A proline-rich surface is an awkward thing to bind. Proline has no backbone N–H to offer, so a loop full of it gives a binder few hydrogen-bonding handles and mostly asks to be covered by well-fitted greasy or aromatic side chains. The target here, a TonB C-terminal domain-containing protein from an unclassified Gemmatimonadota, presents such a loop, with arginines nearby that bring positive charge. Beside it runs a β-strand whose backbone can pair with a strand of the binder. A good binder has to satisfy all three at once.

The binder is a 66-residue minibinder. Structures and outcomes alike are computed; nothing here has been tested at the bench.

Target sequence: MRTVAAAALFAVTGCLFGRHRAAREGLPPPPCVGDTAVYTAADSSVSPPRPKLPIAPPQEFAASRMTVEGIVEPDGAVRQSRVVVSGGAAADSQLVAALRQTSFRPAVRHGCAVRFALPVTVSVF
Starting binder sequence: QSEIIIEENEEELPDDDNYILIRIEILLRKDLKKRTATLDIIYVFKNKKTGKEKKYVFTFNYKLKQ

Predicted starting complex, target first:
């Protein structure tokens, strides 16, 4: 069941998105060996992670706004995240799960991939 | 079941290493009277040299069912 209704179909849509994203893509960078630091937008030496697929929104919101910070790993996956502003337990779990299912081109520092802390905010009107 | 109508803006994400993805914003707007929803996924980049932000928006429209 595609409860986010639009999000599961994002894989199909992601292929379409891949076209407009992939036009700018080169070979994936190697990880920066030995660098375990988590970089942020404050770090001027870091090129940004790039989205590959849309992120499925949570279906159940107890609040009008939430934020989860995902750690984009050098391989582009998000395996760690932190709820910064809770949207309720169900929404939090759903967004965390959505981040674990998505992928990014990783952040790059000096030619190799690094870890990056990326905030994701969902607002419901 | 929701039907998904996919709309992509034609903007491309920046190809310049001076841009840093600093956050993703997802806006979900529902119109229960029309039984529709709009989902905007907004990628917010910051230019490292100027500090200015630029937003790239991907919009999905769909109908809400039962």
């Amino acid at each position: 069941m595609r409860t986010v209704a639009a999000a599961a179909l994002f894989a199909v849509t992601g292929c379409l998105f891949g076209r407009h994203r992939a036009a700018r893509e080169g070979l994936p960078p190697p990880p920066c060996v030995g660098d375990t630091a988590v970089y942020t937008a404050a770090d001027s030496s870091v090129s940004p992670p790039r989205p590959k697929l849309p992120i499925a929104p949570p279906q159940e919101f107890a609040a009008s706004r939430m934020t989860v910070e995902g750690i984009v790993e050098p391989d582009g996956a998000v395996r760690q995240s932190r709820v910064v502003v809770s949207g309720g337990a169900a929404a939090d779990s759903q967004l965390v799960a959505a981040l674990r299912q998505t992928s990014f081109r990783p952040a790059v520092r000096h030619g190799c991939a690094v870890r990056f802390a990326l905030p994701v905010t969902v607002s419901v009107f | 079941q929701s039907e998904i109508i996919i709309e992509e803006n034609e903007e491309e994400l920046p190809d310049d290493d001076n841009y840093i993805l600093i956050r993703i914003e997802i806006l979900l707007r529902k119109d229960l009277k029309k039984r529709t929803a709009t989902l905007d996924i907004i990628y917010v980049f910051k230019n490292k040299k100027t500090g200015k932000e630029k937003k790239y928006v991907f919009t999905f429209n769909y109908k809400l069912k039962q």

In the starting model, binder strand 2 (Ile24, Ile26, Leu28) pairs backbone to backbone with target residues 119 to 125. Binder Leu13, Leu21, Leu39, Tyr43 and Phe60 cover target prolines 51, 54 and 57. Each trial below is compared with the working design, meaning the best one so far.

**Trial 1: L21V/F58V**

Leu21, on binder strand 2, packs against target Pro51 and Leu118. Phe58, on strand 4, has no lasting contact with the target. Both edits put in the smaller valine.

Predicted affinity is much lower, and the working design stays as it is. The model no longer settles on a trustworthy placement, so there are no new contacts to read. Lost greasy surface is a plausible cause, but the two edits can't be separated.

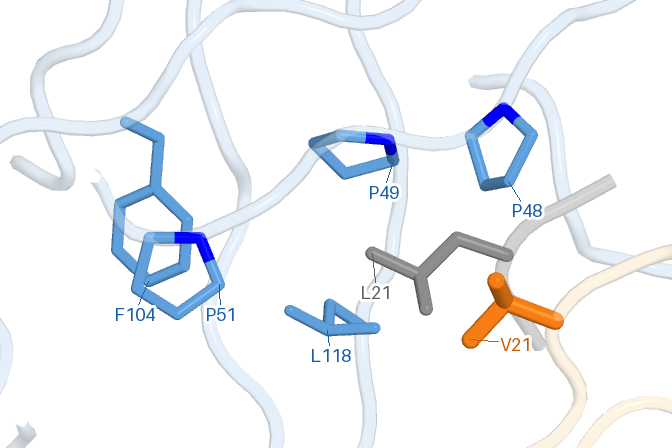
L21V in close-up, with the old side chain gray, the new one orange, and target residues including Pro51 and Leu118 blue. Each close-up shows one of several predicted models, with close polar atoms joined by dashes; some don't hold up in repeat predictions, and the text doesn't count them.

**Trial 2: D15E/I20A/E25L/R29E**

Asp15, in a binder loop, just reaches target Arg50. On strand 2, Ile20 packs on target Ala41 and Pro48, Glu25 grazes Thr121, and Arg29 lies against Phe125.

This combination is predicted to impair binding severely, and none of it is kept. Again the model gives no reliable placement. I20A removes most of a side chain that was packing on the target, and R29E reverses a charge; either could contribute, but four edits together leave the blame open.

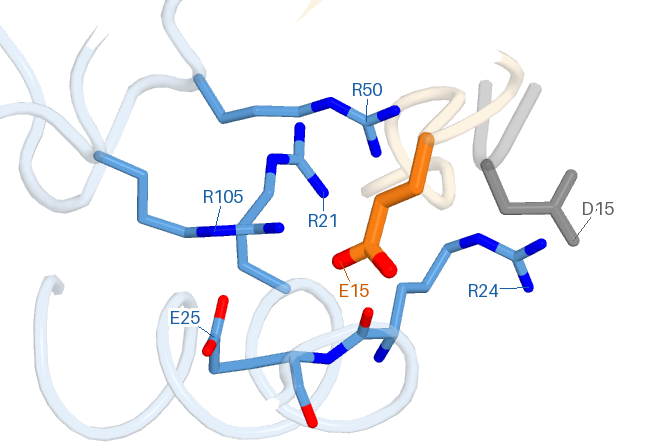
D15E laid onto the earlier design's pose, with target residues including Arg50 and Arg105.

**Trial 3: S2D/E11L/Y19W/F60L**

Ser2 and Glu11 have no steady contact with the target. Tyr19 only brushes target Pro48, while Phe60, on strand 4, packs on Pro54.

The outcome is a lower predicted affinity, so the working design is unchanged. Leu60 still reaches Pro54 and Trp19 still brushes Pro48, but the binder shifts: Leu21 trades Pro51 for Pro48, and Ile20 lets go of Pro48. Losing the aromatic ring at position 60 may matter against proline, though the other edits could share the cost.

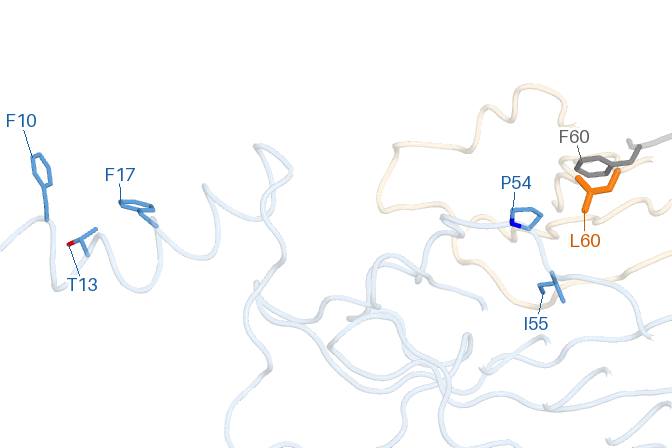
F60L in close-up, with target residues including Pro54 and Ile55.

**Trial 4: D15E/I20D**

D15E returns, now with a different partner. Asp15 still only grazes target Arg50, and Ile20 packs on Ala41 and Pro48. I20D puts a charged side chain where a greasy one was.

Binding is predicted to improve, and both edits are carried forward. Glu15 touches Arg50 as lightly as before, while Asp20 keeps Pro48 and gives up Ala41. The binder also shifts: the side chains of Tyr43 and Tyr62 now hydrogen-bond to the target backbone at Ile55 and Pro58, and Ile26 reaches Val120. Those new polar contacts may explain the gain, but which edit brings them is unknown.

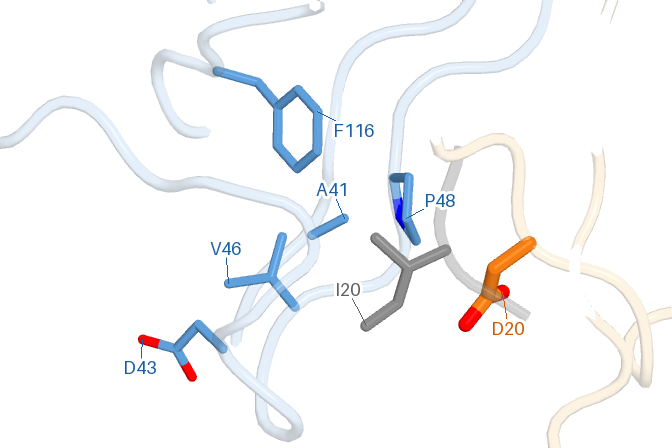
I20D in close-up, with target residues including Ala41 and Pro48.

**Trial 5: R29K**

Arg29, on binder strand 2, packs against target Phe125. This single edit keeps the positive charge.

Predicted affinity is essentially unchanged, and Arg29 stays in the working design. Lys29 packs on Phe125 too, which fits two long, positively charged side chains doing much the same job.

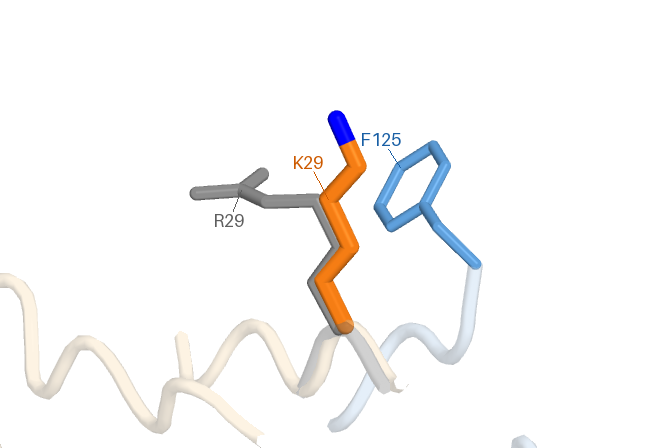
R29K in close-up, with target residue Phe125.

**Trial 6: D16E/Y19L/D40N/F60Y**

Asp16 and Tyr19 each hydrogen-bond to target Arg50 through their own backbone. Asp40 has no steady contact with the target. Phe60 packs on Pro57 in the current pose.

All four edits join the working design, because predicted affinity is higher. Glu16 and Leu19 keep their backbone bonds to Arg50, and Tyr60 keeps Pro57. Leu13 adds Pro54, and Tyr43 adds Pro54 and Ile55, while Leu21 loses Pro51 and Ile41 loses Ile55. Fuller cover of the proline loop is a reasonable explanation, but no single edit can be credited.

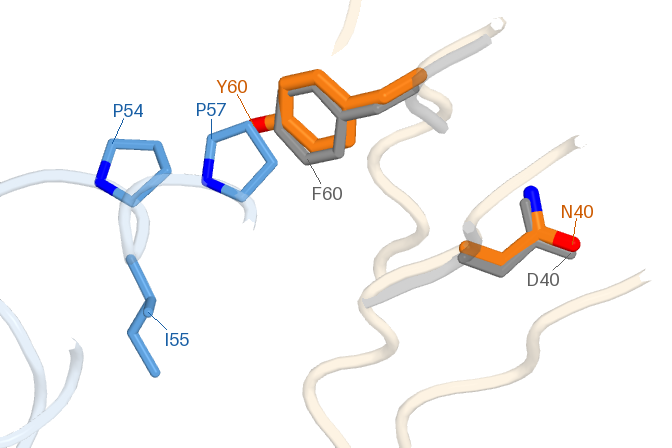
F60Y and D40N in close-up, with target residues Pro54, Ile55 and Pro57.

**Trial 7: E3Q/Y62H**

Glu3 grazes target Gln59 and Phe61. Tyr62, on strand 4, packs on Phe61, and its side chain hydrogen-bonds to the backbone of Pro58.

The pair makes no real difference to predicted affinity and is not kept. His62 holds Phe61 but loses the bond at Pro58, and Gln3 has no lasting contact. Elsewhere, Leu64 gains Phe61 and the backbone of Glu15 gains Arg105, while Ile24 loses its backbone pairing with Pro119 and Thr121. The gains and losses may simply cancel.

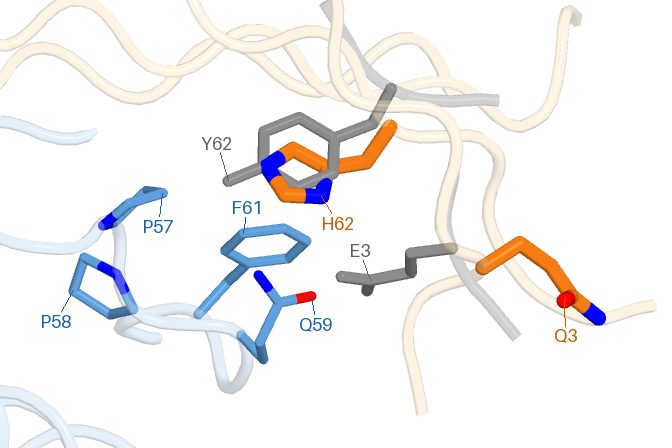
Y62H and E3Q in close-up, with target residues including Pro58 and Phe61.

**Trial 8: I26V/Y43E/F58M/Y62T**

Ile26 packs on target Val120 and Val122 and pairs through its backbone with Thr121 and Ser123. Tyr43 packs on Pro51, Pro54 and Ile55 and hydrogen-bonds to the backbone of Ile55. Phe58 now packs on Pro54, and Tyr62 contacts Pro58 and Phe61.

These edits are predicted to impair binding badly, and the working design stands. No dependable placement remains. Three aromatic rings disappear at once, one of them replaced by a charge among prolines, which is a likely but unseparated cause.

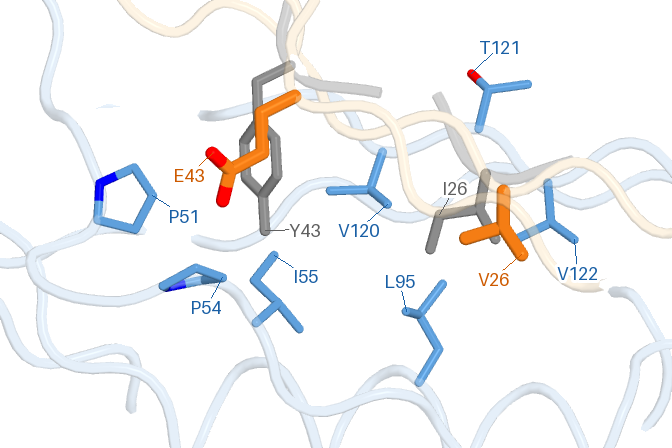
I26V and Y43E laid onto the earlier design's pose, with target residues including Pro51, Pro54, Val120 and Val122.

**Trial 9: E16L/D17S/L27F/F58W**

Glu16 holds target Arg50 through its backbone, and Asp17 has no steady contact. Leu27 packs on Phe125, and Phe58 on Pro54.

Much lower predicted affinity follows, and nothing is carried forward. Yet the edited positions keep their contacts: Leu16 still bonds to Arg50, Trp58 still covers Pro54, and Phe27 even adds Ser123. Leu19 loses its backbone bond to Arg50. The contacts don't account for so large a drop; removing two negative charges from a loop beside an arginine may be part of it.

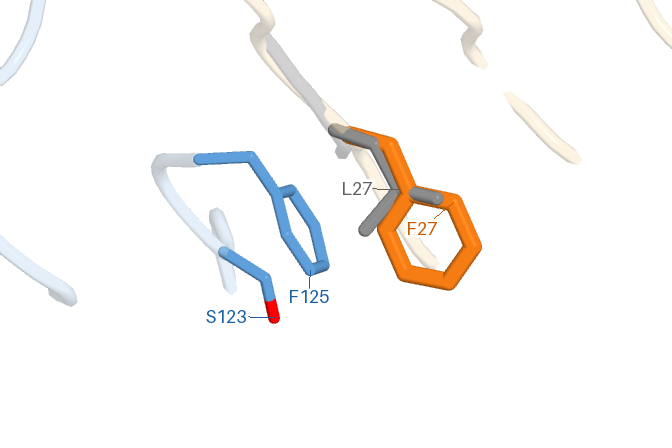
L27F in close-up, with target residues Ser123 and Phe125.

**Trial 10: K63R**

Lys63, on binder strand 4, has no steady contact with the target. The edit swaps one positively charged side chain for another.

Binding is predicted to improve, so Arg63 enters the working design. Arg63 doesn't touch the target either. Elsewhere, Asp20 now hydrogen-bonds to Ser47, the backbone of Glu15 to Arg105, and Leu64 packs on Phe61, while Leu21 loses Leu118 and Ile24 loses its backbone pairing with Pro119 and Thr121. Any effect must be indirect, and the contacts give no clear reason for it.

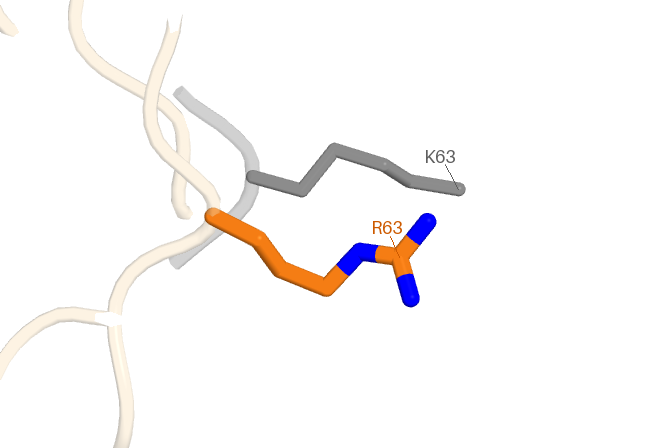
K63R in close-up, with no target residue close enough to be drawn.

**Trial 11: Q1E/L13V/E16R/F58W**

Gln1 grazes target Glu60. Leu13, in the loop, packs on Pro51, Leu53 and Pro54. Glu16 bonds to Arg50 through its backbone, and Phe58 packs on Pro54.

The combination fares far worse in predicted affinity and is dropped. Val13 loses all steady contact with the target, while Arg16 keeps the backbone bond and Trp58 keeps Pro54. Asp20 also loses Ser47. The shorter side chain at 13 and a positive charge facing Arg50 are both plausible culprits.

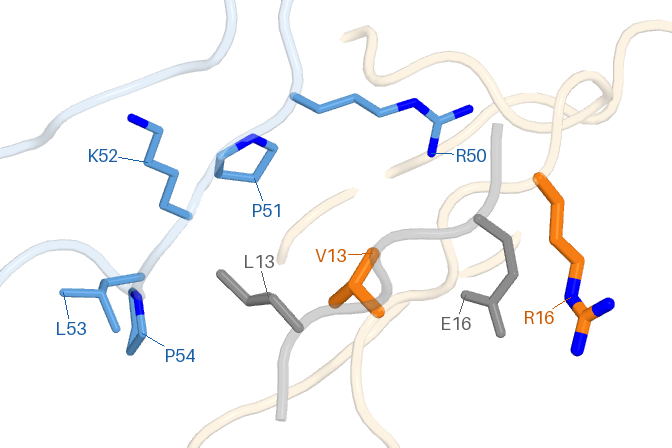
L13V and E16R in close-up, with target residues including Arg50, Pro51, Leu53 and Pro54.

**Trial 12: S2L/E15D**

Ser2, on strand 1, packs on target Phe61, and its side chain hydrogen-bonds to the backbone of Gln59. Glu15 bonds to Arg105 through its backbone.

Predicted affinity comes out lower, and the working design keeps Ser2 and Glu15. Leu2 packs on Gln59 and Phe61 but can't make the hydrogen bond. Asp15 swaps its backbone bond for a salt bridge with Arg105, which evidently doesn't rescue the pair in the model. The lost bond at Gln59 is a possible reason.

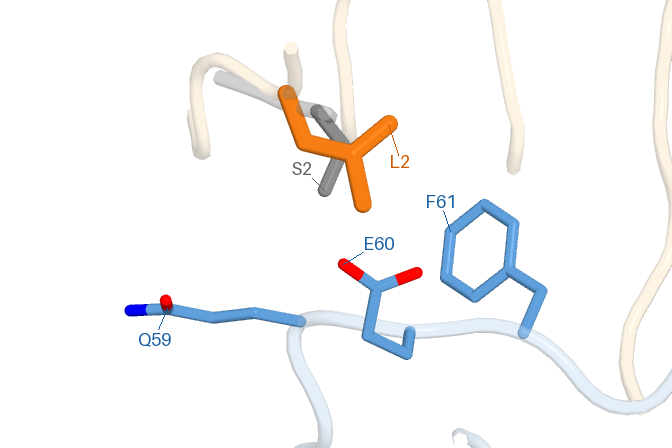
S2L in close-up, with target residues Gln59, Glu60 and Phe61.

**Trial 13: R29S/F58Y**

Arg29 packs on target Phe125, and Phe58 on Pro54. One edit shortens a charged side chain; the other adds a hydroxyl to an aromatic one.

Together they are predicted to weaken binding, and neither is adopted. Ser29 and Tyr58 keep their partners, but Leu13 loses Leu53, and Arg105 loses both the backbone bond from Glu15 and the salt bridge from Asp17. The weaker hold on Arg105 may matter; this trial alone can't say which edit causes it.

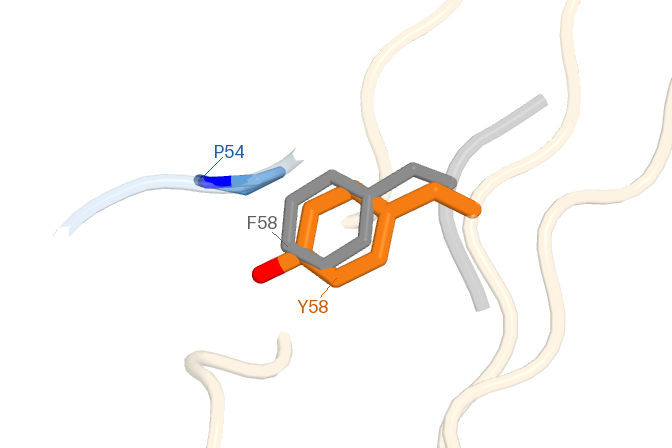
F58Y in close-up, with target residue Pro54.

**Trial 14: I4L/I26L**

Ile4 just reaches target Pro57. Ile26 packs on Val120 and Val122 and pairs through its backbone with Thr121 and Ser123.

Predicted affinity stays about level, so the working design is left alone. Leu26 keeps Val122 and the backbone pairing but gives up Val120, and Leu4 has no lasting contact. Isoleucine and leucine are similar in size and greasiness, which fits the flat result.

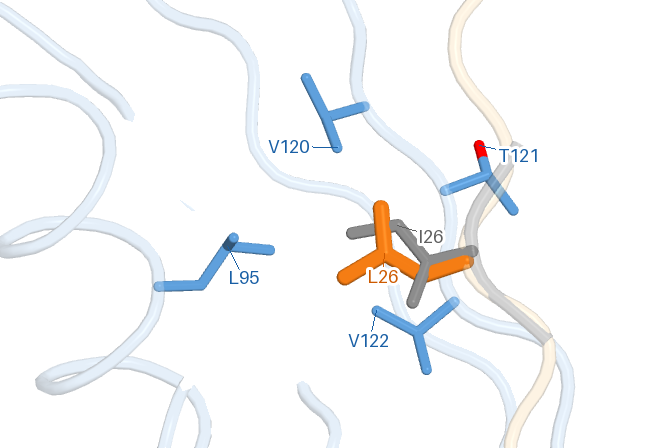
I26L in close-up, with target residues including Val120 and Val122.

**Trial 15: E16D/L19Y/F45Y/Y60F**

Three of these edits reverse changes from trial 6. Glu16 and Leu19 bond to target Arg50 through their backbones, Phe45 packs on Arg50, and Tyr60 packs on Pro57.

The set is predicted to impair binding, and the working design holds. Tyr19 and Phe60 keep their contacts, but Asp16 now only grazes Arg50, and Tyr45 leaves it for a light touch on Pro51. The binder shifts, and Leu13 loses Leu53 and Pro54. A looser grip around Arg50 fits the result, with the four edits unseparated.

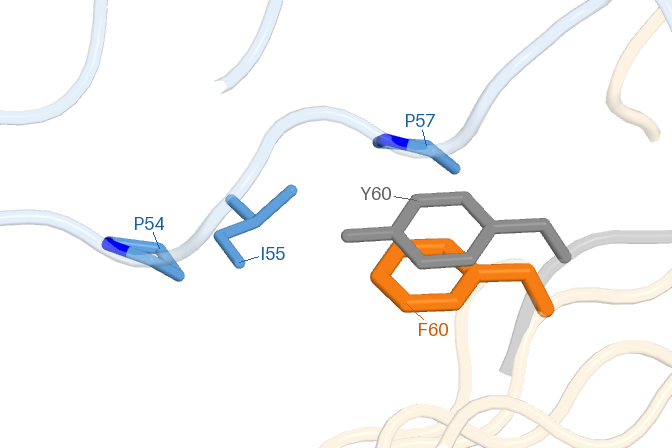
Y60F in close-up, with target residues Pro54, Ile55 and Pro57.

**Trial 16: F58Y**

This edit appeared in trial 13 and now stands alone. Phe58 packs on target Pro54.

Predicted affinity is lower, and Phe58 remains. Tyr58 still packs on Pro54, but Leu13 loses Pro51 and Leu53, and Glu15 loses its backbone bond to Arg105. So F58Y is enough by itself to cost predicted affinity, perhaps because the added hydroxyl is unwelcome in a greasy setting. Whether R29S added to the loss in trial 13 stays open.

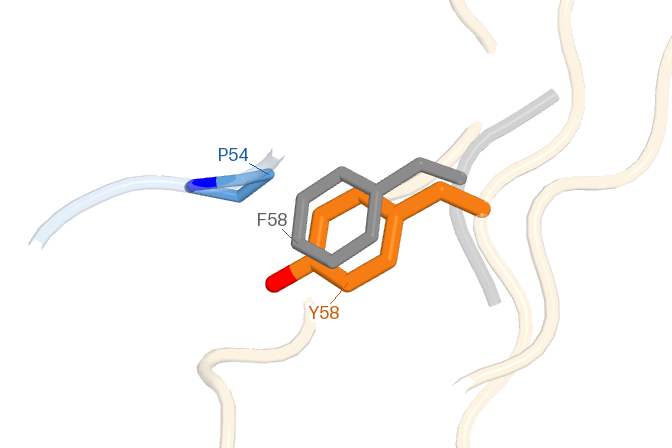
F58Y alone in close-up, with target residue Pro54.

**Trial 17: D20E**

Asp20, on strand 2, hydrogen-bonds to target Ser47 and packs on Pro48. The edit lengthens the side chain and keeps its charge.

There is no meaningful change in predicted affinity, and Asp20 stays. Glu20 still packs on Pro48 but loses the bond to Ser47, which suggests that this bond adds little in the model.

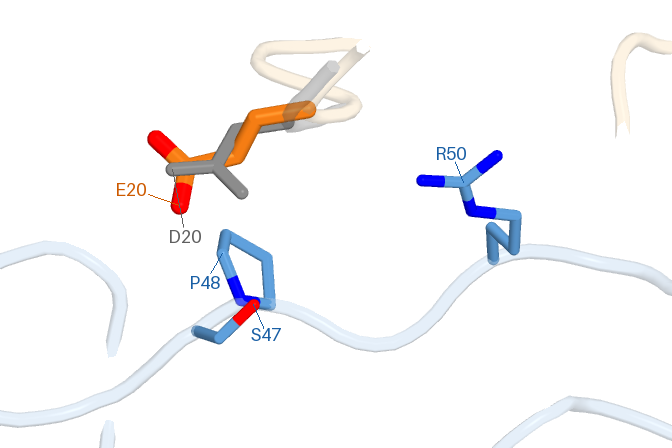
D20E in close-up, with target residues Ser47, Pro48 and Arg50.

**Where it ends up**

The best design overall is the one from trial 10. It carries D15E, D16E, Y19L, I20D, D40N, F60Y and K63R, and its predicted affinity is far higher than the starting design's.

Final binder sequence: QSEIIIEENEEELPEEDNLDLIRIEILLRKDLKKRTATLNIIYVFKNKKTGKEKKYVFTYNYRLKQ

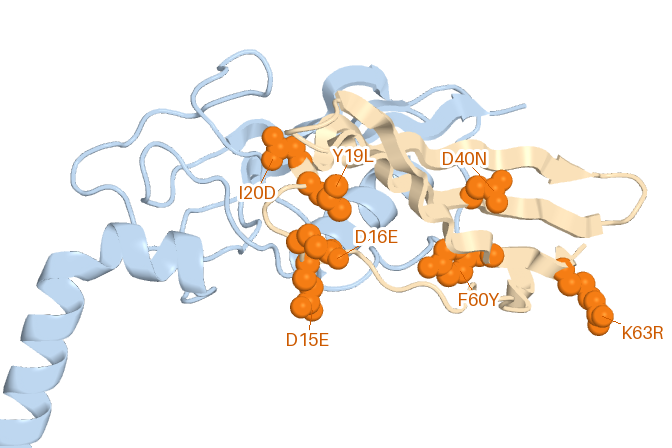
The whole final complex, with the target pale blue, the binder pale orange, and the side chains that differ from the start shown as orange spheres.

**What this target wants from a binder**

For the proline loop, the predictions favor greasy and aromatic cover. Phenylalanine at 58 is the best-supported choice: tyrosine alone lowers predicted affinity, and valine, methionine and tryptophan appear only in sets that do much worse. Position 60 seems to want an aromatic ring, and Tyr60 belongs to a set that improves. Leu13 and Tyr43 look worth keeping, since L13V and Y43E occur only in badly losing sets. At 62, histidine in place of tyrosine costs nothing visible.

Around target Arg50 and Arg105, the binder's loop 15 to 19 works largely through its backbone, so side chains matter there less directly. Acidic residues at 15 to 17 still look like the safer choice, and a positive charge at 16 looks risky. At 20, an acidic side chain suits the model, with aspartate and glutamate about equal.

Along the target's edge strand, keep the backbone pairing of binder strand 2. Position 26 accepts isoleucine or leucine, and 29 accepts arginine or lysine against Phe125. Glutamate at 29 and valine at 21 appear only in sets that fail badly, so avoid them, but with less certainty. K63R helps in the model for reasons its contacts don't show, so treat it as an observation about this binder and not as a rule.